Client: The target is a TPR domain protein from Spirochaetaceae, and the binder is a nanobody.
Target sequence: MQKGIHLYKEGKFQEALRFFRSIDVEEDQYSQVSYYLGLCYTRLEQYDEALIYLDQVIASSDDFAQAYQSRMVIGYIYAETGRYRLAEFEFQHLLDEGYESARVHAALGYILYEQGNIPGSIKNLEEALNIDPENPTALNSLAFIMADQGLRLSVARDYIRRALNIRPDSAAYMDTLGWVLFKSGELEGAMKALKKARDLAPDEKEIQEHFAHVKKAGMINS
Starting nanobody, numbered straight along the chain: QVQLQESGGGLVQPGGSLRLSCAASGSIESIDMLGWYRQAPGKQREQVATITRSGVEIYADSVKGRFTISRDNAKNTVYLQMNSLKPEDTAVYYCNAHLDDKLLDDDDSWGQGTQVTVSS

The two are predicted to dock like this:
């Protein structure tokens, strides 16, 4: 057990996976092995396998924290694979059981936004900030949503500035800054921010789309 | 980072009581659950009791009705009141904080452990 956990904590996910698949353990350790198999498969983006083992943990584990984490990871997998209704169910279940965290609220806020529920999204993201006022994911998500909806752009700018103070090299936060500046009518600043976001994460399609959109708007107005 | 400081262990006769304390410091906003695990010699570490951020109390079946977890938010301290103690409760008791830091990290913070011994 401990060797595989050590490999996982070092980021050696393939090695950890091979270890946990090969280990011969007593029946009372099956849930813990399934838990780490689920985490390893998730890290390796083998989501179908991950779901199988994480479901086994939820069904059989006597460890409350392990079951909670497994449901969090299942919700993440559903969100990553575009199954937003399933992701919403998992995160809402955590809230209904009394597991309040800034992460759960921020994740649910994102999921609700992707489903077009803007009021529910904002409510959850504001609750994430109520729990952790300096949560950079919630700050960034609220800034983006406000900009995308054309709402409270000065607040959006404050939120994204705070998120960037925490994580200055985040491509996602720089992209949001660019979008906030664009919606605020600051095309030159928006292009500068979006160029930086693109340089930080050249393969991100959303950043590429925002960059192209603002570049086109700047060409029309110049 | 979260630091956990435990106190309150000791030697007690069967049927006796002890109260464990765990004071949390540091980045306490990241704590989703704060509670207690125990490990008897030669056995797996097991969850005893935990309290969620919203105040939901969760107990292992083996301690229900005998142990009570409580939280003092002003002191960032969780307590485990252990009543009607049995020899089977003999273990090292660890305070544990489950952190809402990064998804998929195994980020729990652990206390150093405090010995509880129940013997006639």
């Amino acid at each position: 057990m401990q060797k595989g956990i050590h490999l996982y904590k070092e980021g050696k996910f393939q090695e950890a996976l091979r270890f946990f698949r090969s280990i011969d353990v007593e029946e009372d350790q099956y849930s813990q092995v399934s838990y780490y198999l689920g985490l390893c498969y998730t890290r390796l983006e083998q989501y179908d396998e991950a779901l199988i083992y994480l479901d086994q943990v939820i069904a059989s584990s006597d460890d409350f924290a392990q079951a909670y984490q497994s449901r969090m990871v299942i919700g993440y997998i559903y969100a990553e694979t575009g199954r937003y209704r399933l992701a919403e169910f998992e995160f809402q279940h955590l809230l209904d059981e009394g597991y309040e965290s800034a992460r759960v609220h921020a994740a649910l806020g994102y999921i609700l936004y992707e489903q077009g529920n803007i009021p529910g999204s904002i409510k959850n993201l504001e609750e994430a900030l109520n729990i952790d006022p300096e949560n950079p994911t919630a700050l960034n998500s609220l800034a983006f949503i406000m900009a995308d909806q054309g709402l409270r752009l000065s607040v959006a700018r404050d939120y994204i500035r705070r998120a960037l103070n925490i994580r200055p090299d985040s491509a996602a936060y720089m992209d949001t800054l660019g979008w906030v500046l664009f919606k605020s009518g600051e095309l030159e600043g928006a292009m500068k921010a979006l160029k930086k976001a693109r340089d930080l994460a050249p393969d991100e399609k959303e950043i590429q789309e925002h960059f192209a959109h603002v570049k086109k708007a700047g060409m029309i107005n110049s | 980072q979260v630091q956990l400081q435990e106190s309150g262990g000791g030697l007690v006769q069967p049927g006796g009581s002890l109260r464990l304390s765990c004071a949390a410091s540091g980045s306490i906003e990241s704590i989703d659950m704060l509670g207690w695990y125990r490990q008897a010699p030669g056995k797996q570490r097991e969850q005893v009791a935990t309290i969620t951020r919203s105040g939901v109390e969760i107990y292992a079946d083996s301690v229900k009705g005998r142990f009570t977890i409580s939280r003092d938010n002003a002191k960032n301290t969780v307590y485990l009141q252990m009543n009607s103690l049995k020899p089977e409760d003999t273990a090292v008791y660890y305070c544990n904080a489950h952190l809402d830091d990064k998804l998929l990290d195994d980020d729990d913070s652990w206390g150093q452990g405090t010995q509880v011994t129940v013997s006639s």
Whether a substitution helps, hurts or leaves binding unchanged is a computed judgement, and the structures are computed too; nothing here is measured. Start with M33G, in CDR1. What happens when that methionine becomes glycine?

Consultant: The variant is predicted to bind far worse, so the starting design remains the incumbent. In it, M33 lies against the target's F64, A65 and Y68, a greasy and partly aromatic patch. Glycine has no side chain to cover that patch, which probably explains the loss. The model doesn't settle on a reliable placement for the variant, so no new contacts can be described.

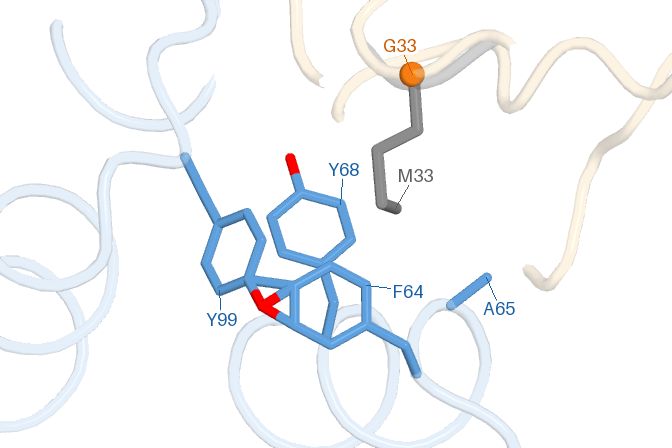
M33G laid onto the earlier design's pose, with the old side chain in gray, the new one in orange and the target's F64, A65, Y68 and Y99 in blue. Each close-up shows one of several predicted models, with close polar atoms joined by dashes; the description keeps to bonds found in a majority of the models.

Client: Next is a pair, R53K + D100Q. R53 is in CDR2 and D100 in CDR3. How does the variant fare?

Consultant: It is computed to be unfavorable, and the incumbent stays. R53 rests against the target's I131, while D100 forms a salt bridge with R103 and also hydrogen-bonds to that residue's backbone. Lysine keeps the positive charge at 53, but glutamine is neutral and can't keep the salt bridge at 100. That may be the costlier change, though the pair doesn't separate the two, and the variant's own interface isn't reliably modelled.

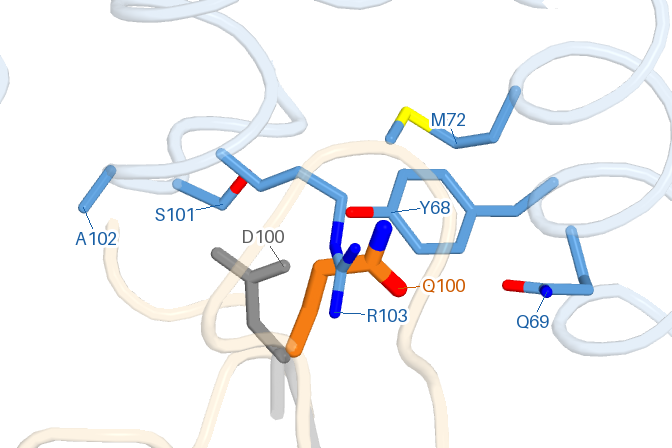
D100Q laid onto the earlier design's pose, with the target's Y68, Q69, M72, S101, A102 and R103 drawn.

Client: What about the neighboring position alone, D101Y?

Consultant: The predicted effect is negative, so D101 stays. In the incumbent this residue touches the target through its backbone, which hydrogen-bonds to R103; its side chain has no listed contact. Tyrosine is much larger than aspartate, and its bulk may disturb this closely placed stretch of CDR3. That is an inference, because the variant has no dependable predicted pose.

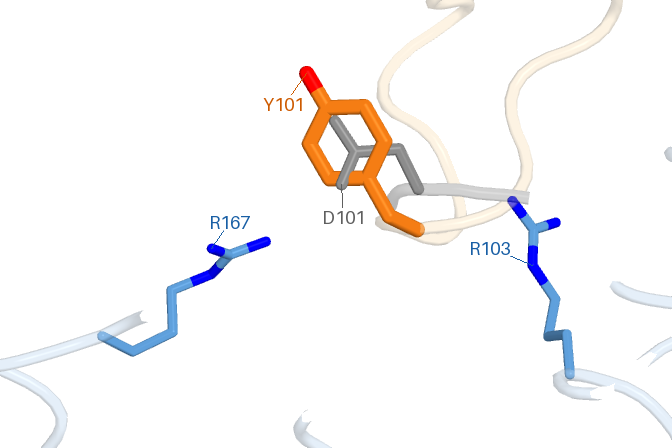
D101Y, with the target's R103 and R167 drawn.

Client: Now D100E + L104T, both in CDR3. One keeps the acid, and the other swaps leucine for threonine.

Consultant: This variant is predicted to destabilize the complex by a large margin, and neither substitution is kept. Glutamate retains the negative charge facing R103 but is longer than aspartate. L104 sits against T42, R43 and V73, with its backbone hydrogen-bonded to Y8 and R43. Threonine is smaller and more polar, so it should fill that site less well. Either change could contribute, and the uncertain pose can't apportion the damage.

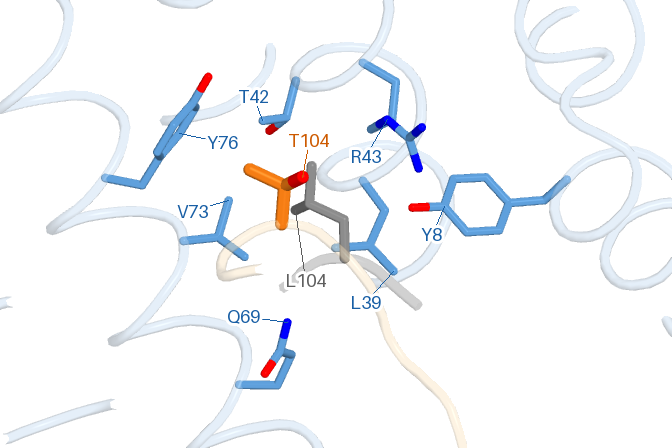
L104T, with the target's Y8, L39, T42, R43, Q69, V73 and Y76 drawn.

Client: Does V56I, in CDR2, change anything?

Consultant: Hardly: it is predicted to bind about as well as the incumbent, which keeps its valine. V56 only grazes the target's E97 and G98. Isoleucine rests more fully against G98 and Y99, yet this brings no clear predicted gain. The two side chains are both greasy and differ little in size, which fits a neutral result.

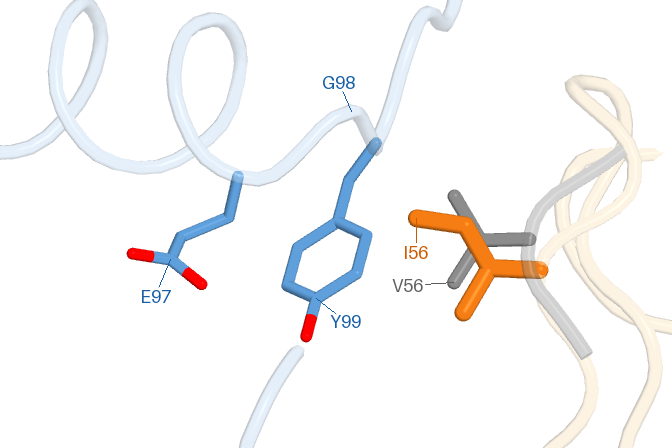
V56I, with the target's E97, G98 and Y99 drawn.

Client: Consider T52S + D106S. T52 is in CDR2 and D106 in CDR3.

Consultant: Together they are computed to be highly unfavorable, and the incumbent is unchanged. T52 touches F64 and Y99 and hydrogen-bonds to the backbone of G98; D106 hydrogen-bonds to Y36. Serine at 52 keeps the hydroxyl but is slightly smaller. Serine at 106 is shorter and uncharged, so it may not replace the aspartate's contact. The model gives no trustworthy pose, and this pair alone can't show which substitution matters more.

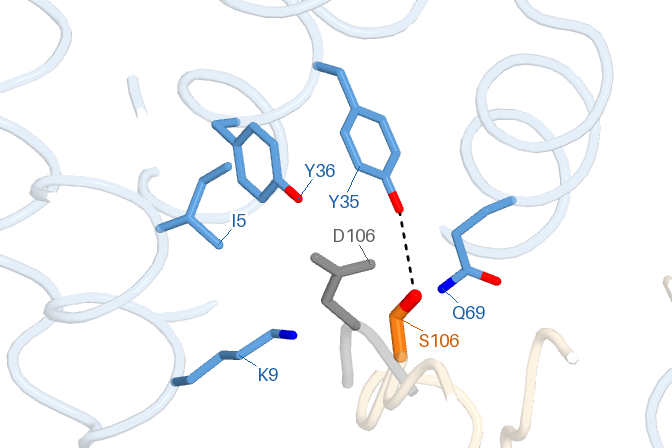
D106S, with the target's I5, K9, Y35, Y36 and Q69 drawn.

Client: And R53K + L104W? That puts a large aromatic where the leucine was.

Consultant: The variant is predicted to bind far worse, so R53 and L104 both remain. R53 lies beside I131, and L104 occupies the site formed by T42, R43 and V73. Tryptophan is greasy, like leucine, but much bigger, and it may be too large for the space. R53K is present as well, so the blame can't be fixed on one residue, and again the predicted interface is unreliable.

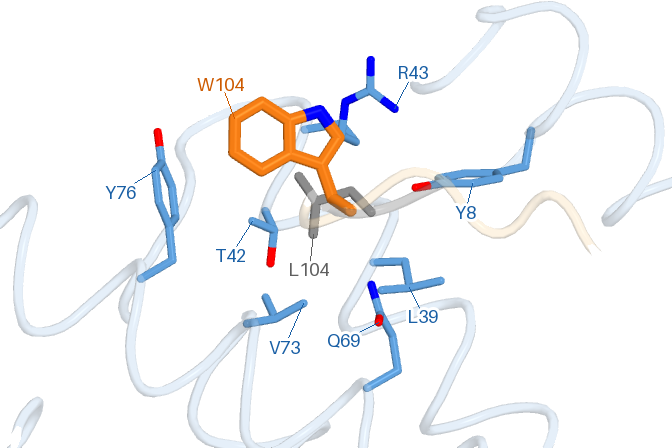
L104W, with the target's Y8, L39, T42, R43, Q69, V73 and Y76 drawn.

Client: T52S comes up again, now in D32L + T52S. D32 is in CDR1.

Consultant: The predicted effect is close to nil, and the incumbent is retained. D32 hydrogen-bonds to Y68 and lies against it; L32 instead leans on Y99 and S101. S52 keeps the hydrogen bond to the backbone of G98 but loses T52's contacts with F64 and Y99. Elsewhere, M33 and H98 gain contact with Y99, while D100 loses some contact with R103. These gains and losses may roughly cancel. The result also shows that T52S can be tolerated, at least in this company.

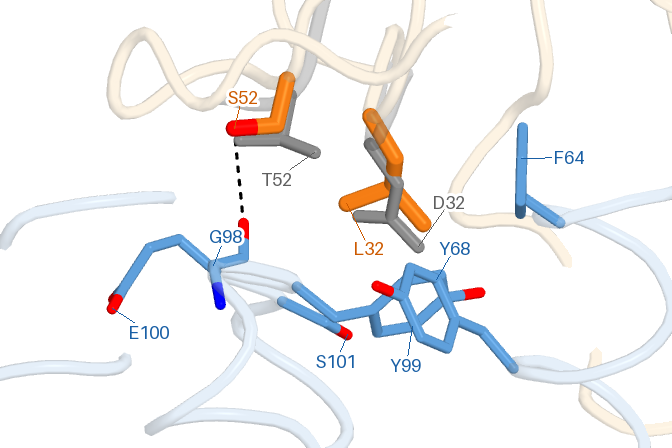
D32L + T52S, with the target's F64, Y68, G98, Y99, E100 and S101 drawn.

Client: Suppose position 32 becomes asparagine instead: D32N, on its own.

Consultant: It is predicted to bind better, and N32 is carried forward in a new incumbent. The side chain leaves Y68 and settles against Y99. T52 now touches G98, though T50 lets go of F64. E29 also comes up against D132, which places two negative charges near each other. A plausible reason for the net gain is that asparagine stays polar without aspartate's charge, which may suit a spot beside a tyrosine ring.

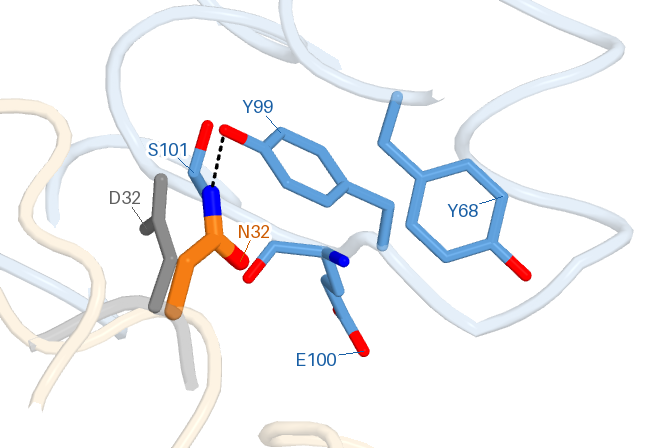
D32N, with the target's Y68, Y99, E100 and S101 drawn.

Client: With N32 in place, what does H98L do in CDR3?

Consultant: It is predicted to leave binding about the same, so H98 stays. The histidine touches A65 and Y99 and hydrogen-bonds to Y99; leucine keeps only the contact with A65. In exchange, Q47 meets D63, S54 meets E100, V56 meets G98, and E29 is no longer crowded against D132. Leucine can't hydrogen-bond through its side chain, but the small gains elsewhere may offset that.

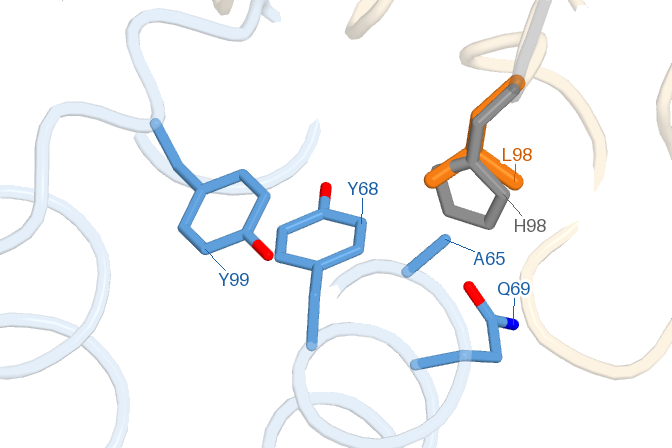
H98L, with the target's A65, Y68, Q69 and Y99 drawn.

Client: Then T52K + I58M, both in CDR2.

Consultant: This variant is predicted to bind worse, and neither substitution is adopted. K52 gives up the backbone of G98 and instead hydrogen-bonds to Y68 and the backbone of E97. M58 still covers F64 and Y68, as I58 does. Q44, Q47 and L103 pick up contacts, while R53 loses its hydrogen bond to the backbone of E100 and E29 moves away from D132. Such a mixed exchange doesn't clearly explain the result.

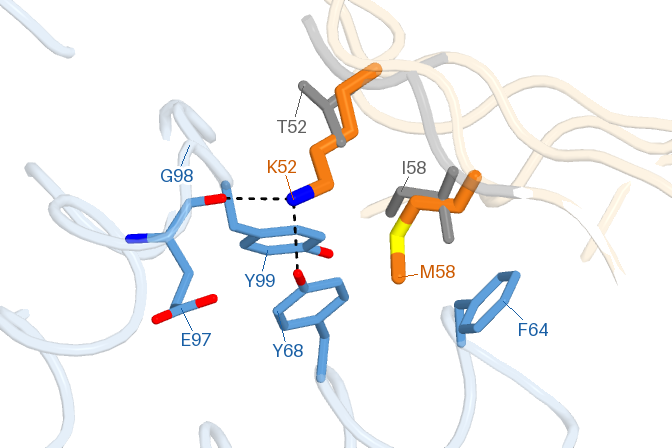
T52K + I58M, with the target's F64, Y68, E97, G98 and Y99 drawn.

Client: How about S54G + D101S, one in CDR2 and one in CDR3?

Consultant: The pair is predicted to stabilize the complex, and both substitutions join N32 in the new incumbent. S54 reaches the backbone of G98 with its side chain; G54 holds the same residue backbone to backbone. S101 preserves the backbone hydrogen bond to R103. N32 also touches S101 of the target, and D100 gains hydrogen bonds to the backbones of A102 and R103. Serine is small, like aspartate, so it may fit position 101 without disturbing the loop. The gain belongs to the pair, not to either change alone.

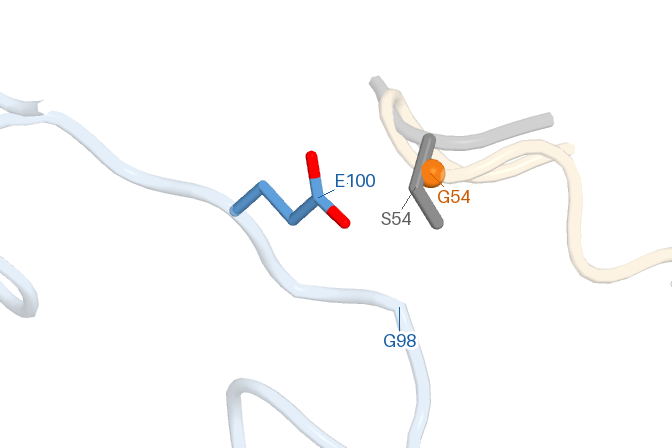
S54G, with the target's G98 and E100 drawn.

Client: Would greasier side chains help in CDR3, as in D100V + D106Y?

Consultant: They are computed to be unfavorable here, and both aspartates remain. V100 lies against M72, Y99 and R103 but loses the salt bridge with R103 and the hydrogen bonds to S101 and to the backbones of A102 and R103. Y106 finds Y35 and Q69, and D105 gains Y8. Against that, N32 loses its hydrogen bond to Y99. The uncharged valine probably can't repay the lost pairing with R103, although D106Y may contribute too.

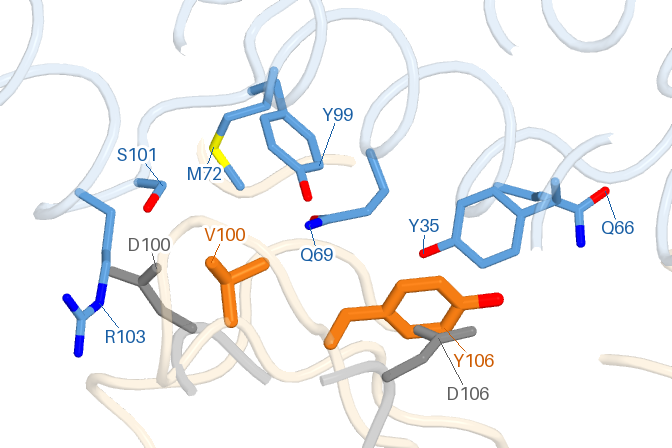
D100V + D106Y, with the target's Y35, Q66, Q69, M72, Y99, S101 and R103 drawn.

Client: S30R + L103G puts an arginine in CDR1 and removes a leucine side chain from CDR3. What is the prediction?

Consultant: The predicted effect is positive, so R30 and G103 are carried forward. Neither S30 nor R30 has a steady contact with the target. L103 does: it touches M72, Y76 and R103, and glycine trades that for a backbone hydrogen bond to R103. L104 shifts as well, moving from V73 to Y76, with its backbone now bonded to Q69 rather than Y8. Q44 gains a hydrogen bond to D28. Removing the bulk at 103 may give L104 room to resettle, but the credit remains shared with S30R.

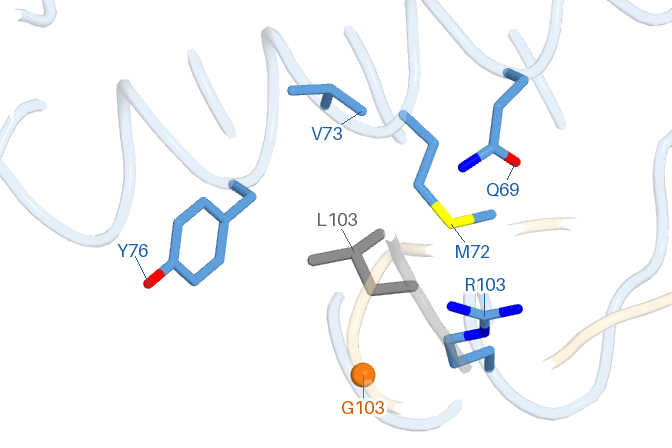
L103G, with the target's Q69, M72, V73, Y76 and R103 drawn.

Client: H98L returns, this time with a CDR1 change: I28T + H98L.

Consultant: This time the variant is predicted to bind worse, and the incumbent stands. Position 28 has no steady target contact before or after. L98 touches Q69 and Y99 but gives up A65 and the histidine's hydrogen bond to Y99. K102 gains a salt bridge with D132, yet D100 also comes close to that acid, and Q44 loses D28. The two like charges may count against the variant. H98L alone was neutral in an earlier background, so the loss can't be assigned to it with confidence.

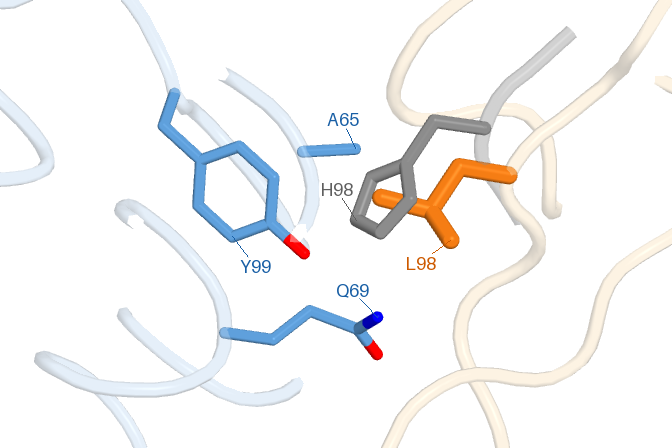
H98L in the I28T + H98L variant, with the target's A65, Q69 and Y99 drawn.

Client: And M33L, back at the CDR1 methionine?

Consultant: It comes out level with the incumbent in the predictions, and M33 is kept. Leucine still covers A65, Y68 and Y99 but loses contact with F64, while Q44 drops its hydrogen bond to D28. Both side chains are greasy and of similar size, which probably explains why so little changes.

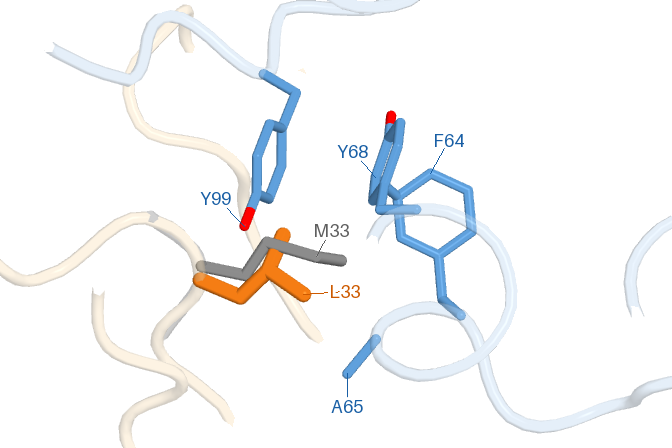
M33L, with the target's F64, A65, Y68 and Y99 drawn.

Client: Which design is the best overall, and how does it compare with the start?

Consultant: The best is the S30R + L103G variant, which also carries D32N, S54G and D101S. It is predicted to bind far better than the starting design.
Final nanobody: QVQLQESGGGLVQPGGSLRLSCAASGSIERINMLGWYRQAPGKQREQVATITRGGVEIYADSVKGRFTISRDNAKNTVYLQMNSLKPEDTAVYYCNAHLDSKGLDDDDSWGQGTQVTVSS

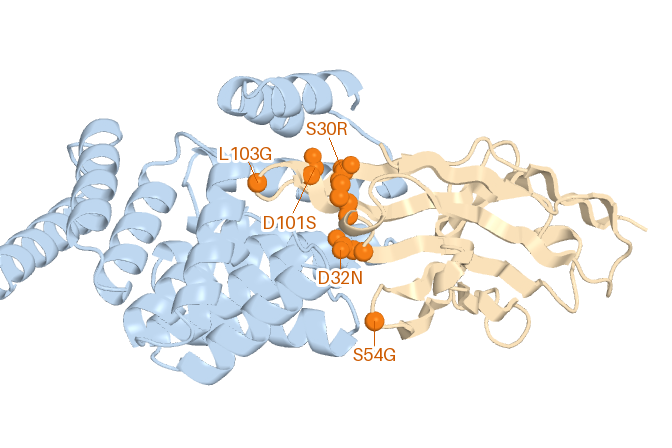
The whole final complex, with the target in pale blue, the binder in pale orange and the side chains that differ from the start as orange spheres.

Client: So what does this target want from a binder?

Consultant: The predictions favor a greasy side chain with real bulk at 33, over F64, A65, Y68 and Y99: leucine matches methionine, while glycine fails badly. At 32, beside Y99 and S101, they favor neutral, polar asparagine over aspartate. H98 adds contacts with A65 and Y99, though leucine alone is tolerated there.

In CDR3, keep an acid at 100 facing R103. Glutamine, valine and even glutamate all appear in weaker variants, though always beside another change. Leucine looks best at 104, since threonine and tryptophan both accompany large predicted losses, again in pairs. Position 101 accepts small serine within a favorable pair, but tyrosine alone is unfavorable. Glycine at 103 also belongs to a favorable pair. D105 bridges to R43 and D106 bonds to Y35; the first is untested, and both replacements of the second came in weaker pairs.

In CDR2, T52 and G54 hold G98. Serine at 52 is tolerated in one pair, while lysine there sits in a weaker one. The advice, then, is to cover the aromatic patch, put acids opposite R43 and R103, and avoid bulk at 101, lost bulk at 33 and new acids near D132.